A tryptophan on a helix near the start of the target chain sits in the middle of this binding site, with a tyrosine and a leucine beside it and a second helix bordering the patch. The target is a GAF domain-containing protein from Sphingomonas, and the binder is a minibinder of 72 residues. All structures and binding outcomes described here are computed predictions, and none comes from an experiment.

Target sequence: MGQIAYLQRWNALHETIARMQGAGSVEGAIEVVRETARHVTGAEGVTVIRRIGDEVAYIAEDAISPLWTGQQFPIERCISGLAILHNRPIVIPDIEHDARVPLNLYLSTFVRSMAMFPVGTPIPSAAIGAYWRSRHDIDGRSIMLLSALARALGTVLDILPATARARTEPPELRRAG

Starting binder: MKTMTFAEAMIEAFREFLRENGFSPDGKGVELTEEEIDRLHEFAIRFLREHGFIPLFDKEAAKLIYEDFKEQ

In the starting model, the binder's first helix lays Phe6 against target Leu7, Trp10, Asn11 and His14, while binder Ala7, Met10 and Ile11 gather around target Leu7. A binder loop brings Leu56 to target Ile17, Ala148 and Ala152, and Phe57 to target Trp10. The binder's third helix covers target Ile4, Tyr6, Trp10 and Met144. Each round applies replacements to the parent sequence, meaning the best design up to that point.

Round 1 makes S24P/D68E, and predicted affinity is higher. Binder Asp68, on the third helix, forms a salt bridge with target Arg141. Glu68 gives that up, resting against target Ile4 and Tyr6 and hydrogen bonding to the backbone of Ala5 and Tyr6. The extra methylene probably lets the carboxylate reach the start of the target helix, where backbone amides lack partners. Binder position 24 lies in a loop with no lasting target contact, though proline could stiffen that loop, so the credit cannot be assigned. Both replacements enter the parent sequence.

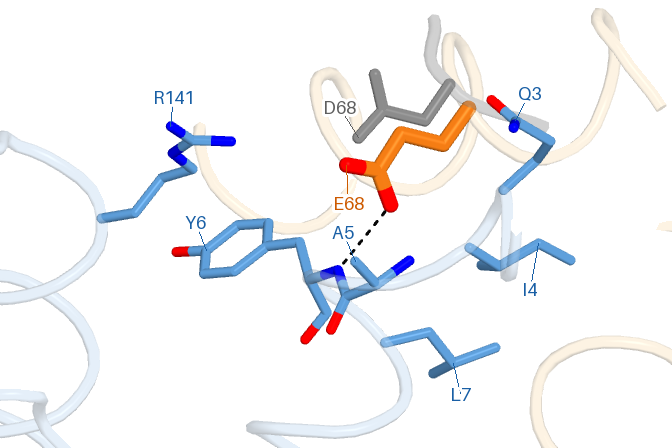
D68E near target Ile4, Ala5, Tyr6 and Arg141, with the old side chain in gray, the new one in orange and target residues in blue. Only one of the repeated predictions is pictured each time, with dashes for its possible hydrogen bonds; a bond that most other predictions lack is treated as absent in the text.

Round 2 tries A7Y/D58L, which is predicted to bind far more weakly. In the parent sequence, Ala7 touches target Leu7 and Asn11, and loop residue Asp58 only grazes target Met144. The variant cannot be placed reliably on the target, so there are no new contacts to explain the loss. Aspartate often supports a turn in ways leucine cannot, which is one possible cause. The parent sequence stays.

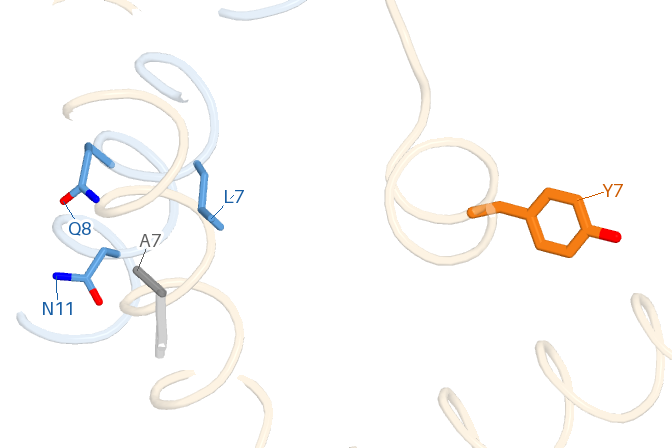
A7Y beside target Leu7, Gln8 and Asn11, with the variant laid onto the earlier design's pose.

In round 3, L56Y/E68A is computed to be strongly unfavorable. Binder Leu56 contacts target Ala148 and Ala152 and makes a backbone hydrogen bond to Arg151. Tyr56 lies against target Ile17, Arg151 and Ala152, and its backbone bonds to His14. Binder Ala68 touches target Gln3 but has no carboxylate to offer the backbone of Ala5 and Tyr6, and binder Met10, Ile54 and Glu60 also lose contacts. Since the tyrosine remains engaged, removal of the glutamate is the likelier cause. The pair is dropped.

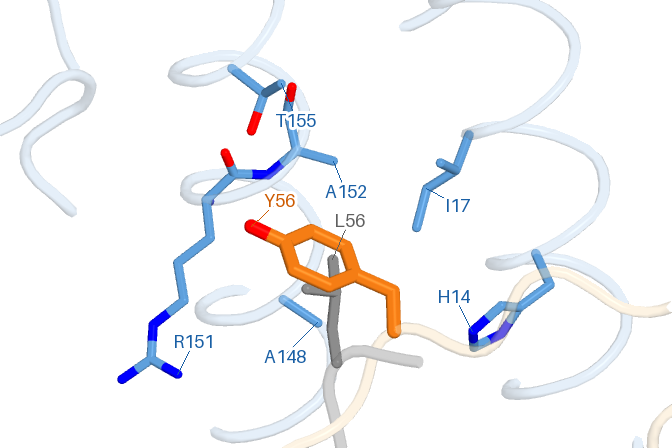
L56Y among target His14, Ile17, Ala148, Arg151 and Ala152.

Round 4 brings I54K/L56I/F57H/Q72N, and predicted affinity is about unchanged. Binder Lys54 keeps the backbone hydrogen bond to target His14, adds contact with Ala18 and bonds to Gln21. Binder Ile56 leaves target Ala148 and Ala152 for His14, and His57 loses the hold that Phe57 has on target Trp10. At the binder's end, Asn72 touches target Gln3 and Tyr6 in place of Ile4. The whole binder shifts, bringing more of its first helix onto target Trp10. Gains and losses appear to cancel, and the parent sequence is kept.

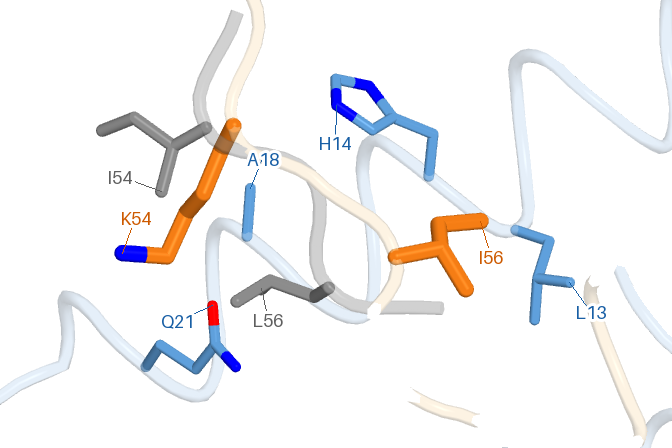
L56I and I54K near target Leu13, His14, Ala18 and Gln21, with the old binder laid onto the new pose.

With I54Y/I65F in round 5, predicted affinity is much lower. Binder Ile54 meets target His14 through its backbone, whereas Ile65, on the third helix, fits among target Tyr6, Leu7 and Trp10. No dependable model of the new complex emerges. A rigid phenyl ring may be too large for the space that Ile65 fills, although the tyrosine could also contribute. Neither replacement is retained.

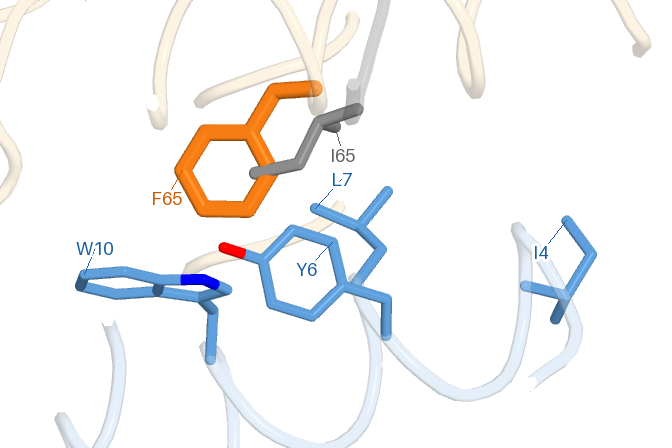
I65F with target Ile4, Tyr6, Leu7 and Trp10.

Round 6 tests F6T/Q72L, and the variant is predicted to bind much more weakly. Binder Phe6 spans the target helix from Leu7 to His14, and Gln72 touches target Ile4 and bonds to the backbone of Gln3. The variant's position on the target is uncertain, but the chemistry suggests a reason: small, polar threonine cannot cover the surface that a phenyl ring does, and a leucine side chain cannot form hydrogen bonds. The parent sequence is unchanged.

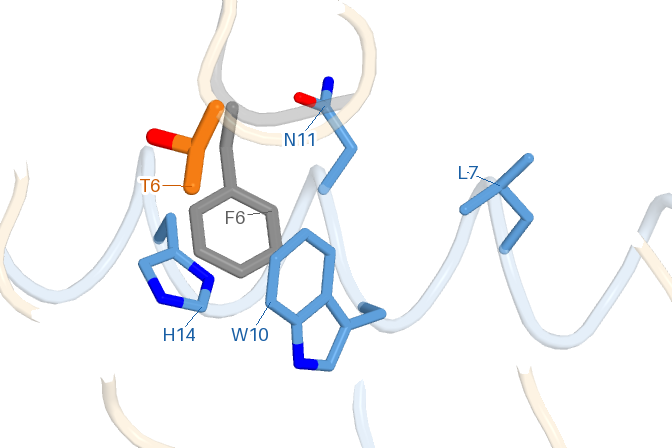
F6T facing target Leu7, Trp10, Asn11 and His14.

In round 7, A7I/A61K is computed to be highly unfavorable. Binder Ala7 sits by target Leu7 and Asn11, and Ala61, on the third helix, sits against the rings of target Tyr6 and Trp10. The variant yields no trustworthy arrangement. A long, charged lysine plausibly fails to fit where a methyl group meets those rings, and branched isoleucine is also less suited to a helix than alanine. Both are discarded.

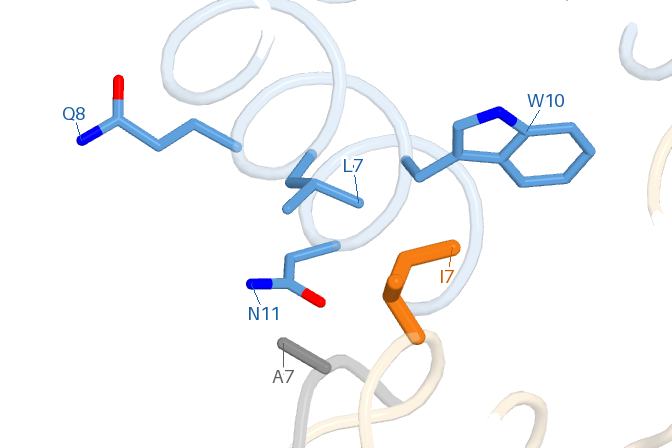
A7I next to target Leu7, Gln8, Trp10 and Asn11.

Round 8 makes M10L/A61L, for which predicted affinity is far lower. The replacements alter binder Met10, which touches target Leu7, and binder Ala61 at target Tyr6 and Trp10. Again the new contacts cannot be determined. Both a charged and a nonpolar side chain at position 61 now accompany a large loss, which suggests a limit on size, although neither is tested alone. The parent sequence stands.

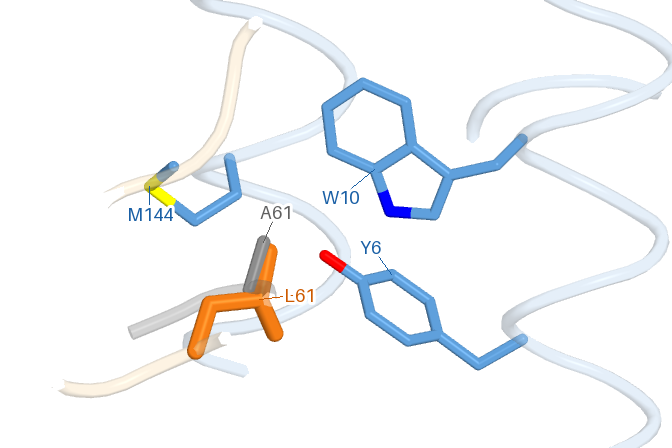
A61L with target Tyr6, Trp10 and Met144.

Round 9 tries L56F/L64F, which is computed to be roughly neutral. Binder Phe56 keeps target Ala148 and reaches Trp10, Leu13, His14 and Ile17, but leaves Arg151 and Ala152. On the third helix, Leu64 touches target Tyr6 and Arg141, while Phe64 lies against Gly140, Arg141 and Met144. Binder Phe53 and Ile54 gain contacts, yet Phe57 comes off target Trp10, and Ala7 and Met10 also lose contacts. The larger rings seem to redistribute the packing without improving it, and they are not kept.

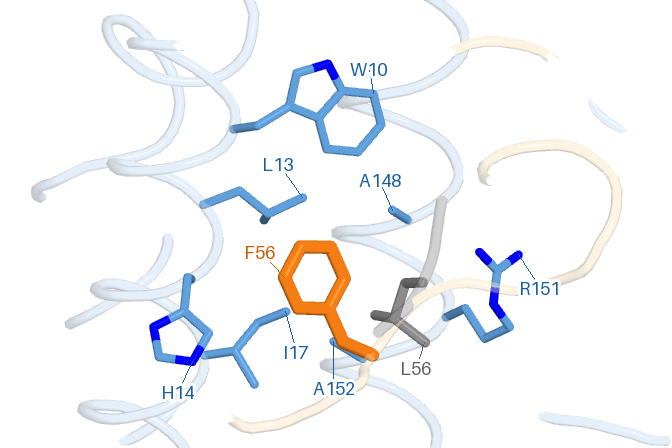
L56F among target Trp10, Leu13, His14, Ile17, Ala148 and Ala152.

In round 10, the L56Y/F57M variant is predicted to bind more tightly. Binder Tyr56 preserves the leucine's contacts with target Ala148 and Ala152 and its backbone bond to Arg151, and adds packing against Ile17 and Arg151. Binder Met57 stays on target Trp10, while Ala61 loses touch with target Tyr6. The tyrosine probably bridges the two target helices better, and flexible methionine may help it settle. L56Y also appears in round 3, so the loss there probably reflects E68A or the absence of Met57. Both replacements join the parent sequence.

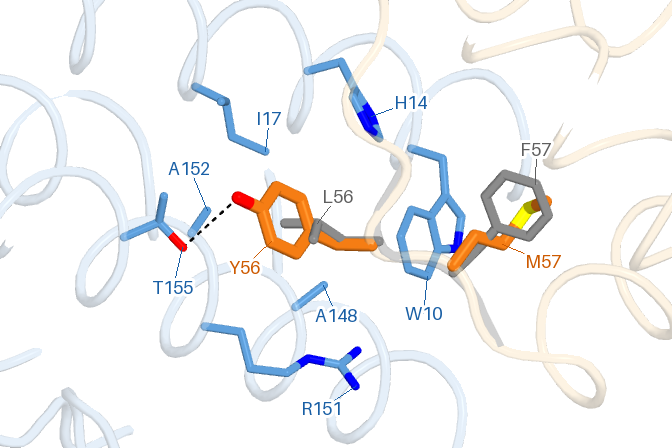
L56Y and F57M with target Trp10, Ile17, Ala148, Arg151, Ala152 and Thr155.

Round 11 introduces A7Y/D26S/I54T/D58P, giving higher predicted affinity. Binder Tyr7 retains the alanine's contacts with target Leu7 and Asn11, extends to Ile4 and Gln8, and hydrogen bonds to the Ile4 backbone. Binder Pro58 rests on target Trp10 and Met144, where aspartate hardly reaches the surface. Thr54 keeps the backbone bond to target His14, and binder loop position 26 makes no lasting contact before or after. Binder Ala61 gains target Tyr6 and Met144, while Tyr56 loses its backbone bond to target Arg151, and Glu68 and Gln72 lose some packing.

Proline may help by adding nonpolar surface and ordering the loop ahead of the third helix. Because Tyr7 is accommodated here, the loss in round 2 more likely arises from D58L or from the different surrounding sequence. All four replacements are carried forward.

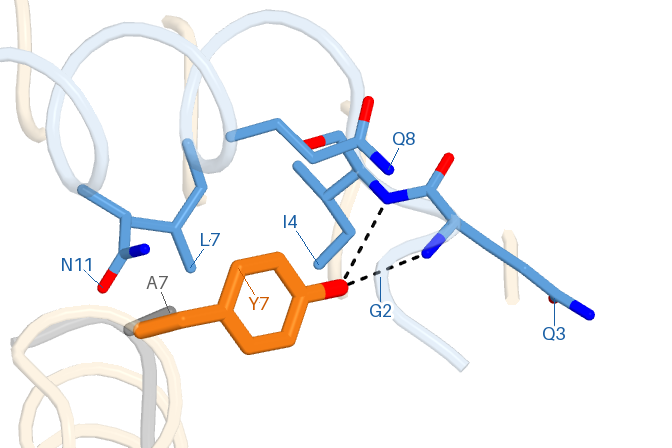
A7Y alongside target Ile4, Leu7, Gln8 and Asn11.

Round 12 makes K2R/T5N and leaves predicted affinity essentially level. Both positions precede the binder's first helix. Neither lysine nor arginine at position 2 holds the target, and Asn5, like Thr5, only brushes target Asn11. Binder Glu68 loses its bond to the backbone of target Ala5. These positions seem too peripheral to matter much, and the parent sequence stays.

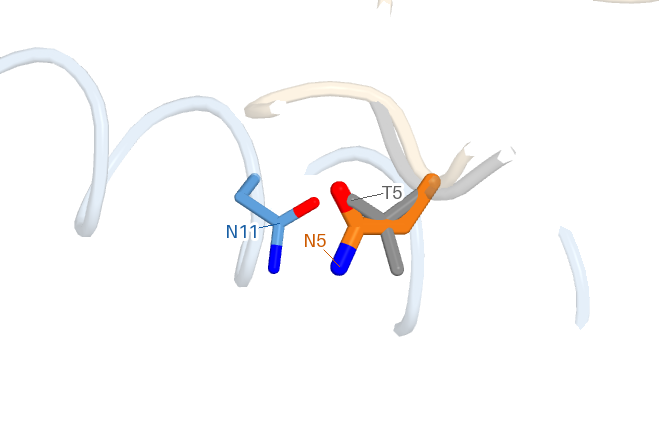
T5N beside target Asn11.

In round 13, Y7A/H41Y is predicted to bind about as tightly as the parent sequence. Binder Ala7 keeps target Leu7 and Asn11 but gives up Ile4 and Gln8, and position 41, on the binder's second helix, stays out of the interface. Binder Glu68 and Gln72 regain some packing, while Tyr56 loses a hydrogen bond to target Thr155. The result suggests that Tyr7, for all its contacts, is not the main source of the gain in round 11. The pair is not adopted.

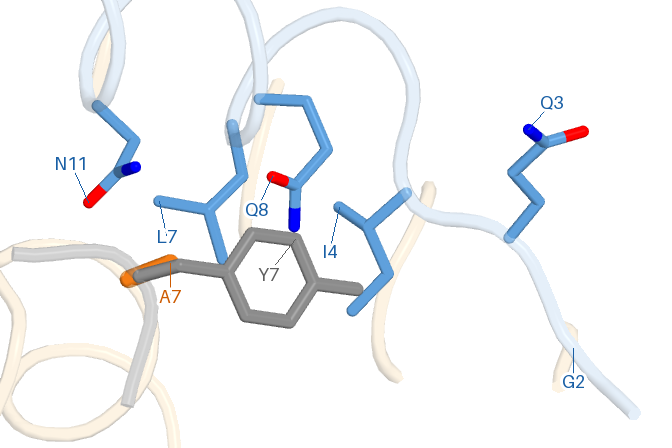
Y7A near target Ile4, Leu7, Gln8 and Asn11.

Round 14 tests F53M/L64V/E68R/F69Y, and predicted affinity is sharply lower. In the parent sequence, Phe53 skims target His14, Leu64 lies against target Tyr6 and Arg141, and Glu68 and Phe69 both touch target Ile4. No reliable binding geometry is found for the variant. Arginine cannot take over the glutamate's bonds to backbone amides and would put positive charge near target Arg141, while valine shortens a nonpolar contact. Either could contribute, but the four changes cannot be separated, and all are dropped.

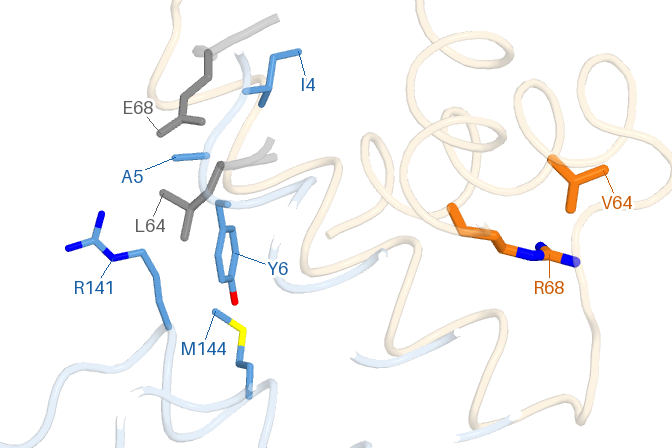
L64V and E68R near target Ile4, Ala5, Tyr6, Arg141 and Met144, with the variant laid onto the earlier design's pose.

Round 15 combines K2R/Y7A, with no appreciable change in predicted affinity. Binder Arg2 again finds no steady partner. Ala7 keeps target Leu7 and Asn11 while losing the tyrosine's reach to Ile4 and Gln8, and binder Glu68 recovers its packing against target Tyr6. As in round 13, alanine appears to serve about as well as tyrosine. The parent sequence is retained.

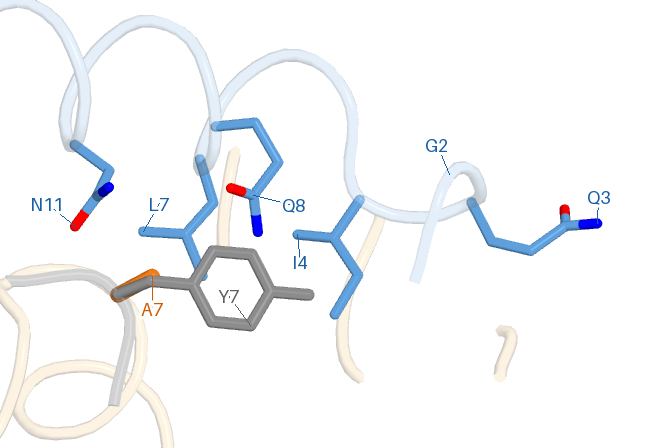
Y7A with target Gln3, Ile4, Leu7, Gln8 and Asn11.

The best design overall is the one from round 11, carrying A7Y/S24P/D26S/I54T/L56Y/F57M/D58P/D68E. It is predicted to bind far more tightly than the starting binder, and its interface is modelled with confidence.

Final binder: MKTMTFYEAMIEAFREFLRENGFPPSGKGVELTEEEIDRLHEFAIRFLREHGFTPYMPKEAAKLIYEEFKEQ

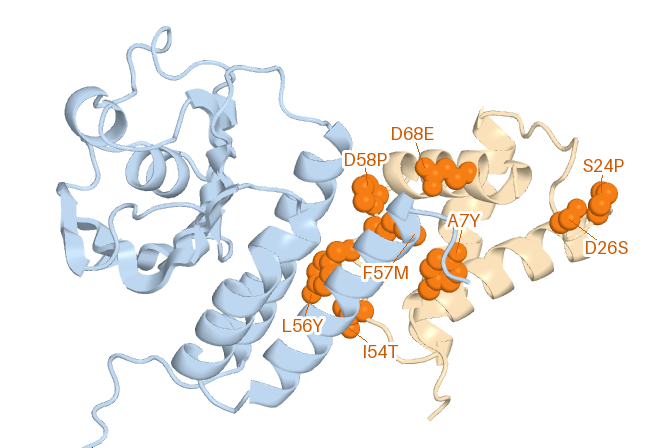
The final complex, with the target in pale blue, the binder in pale orange and the side chains that differ from the start as orange spheres.

The predictions favor a binder that fits a nonpolar surface closely around target Tyr6, Leu7 and Trp10. On the binder, that means an aromatic ring at position 6, a small alanine at 61, and medium-sized nonpolar side chains at 10, 11, 64 and 65. In the binder loop they favor Tyr56 reaching between target Ile17 and Ala152, Met57 and Pro58 against target Trp10, and a backbone bond from position 54 to target His14, which several side chains allow. At the edge of the site they favor glutamate at binder position 68, long enough to reach the backbone of target Ala5 and Tyr6. Binder position 7 accepts alanine or tyrosine.

The changes to avoid, each inferred from rounds with more than one replacement, are shrinking binder Phe6, enlarging Ala61 or Ile65, putting leucine at 58, and removing the carboxylate at 68.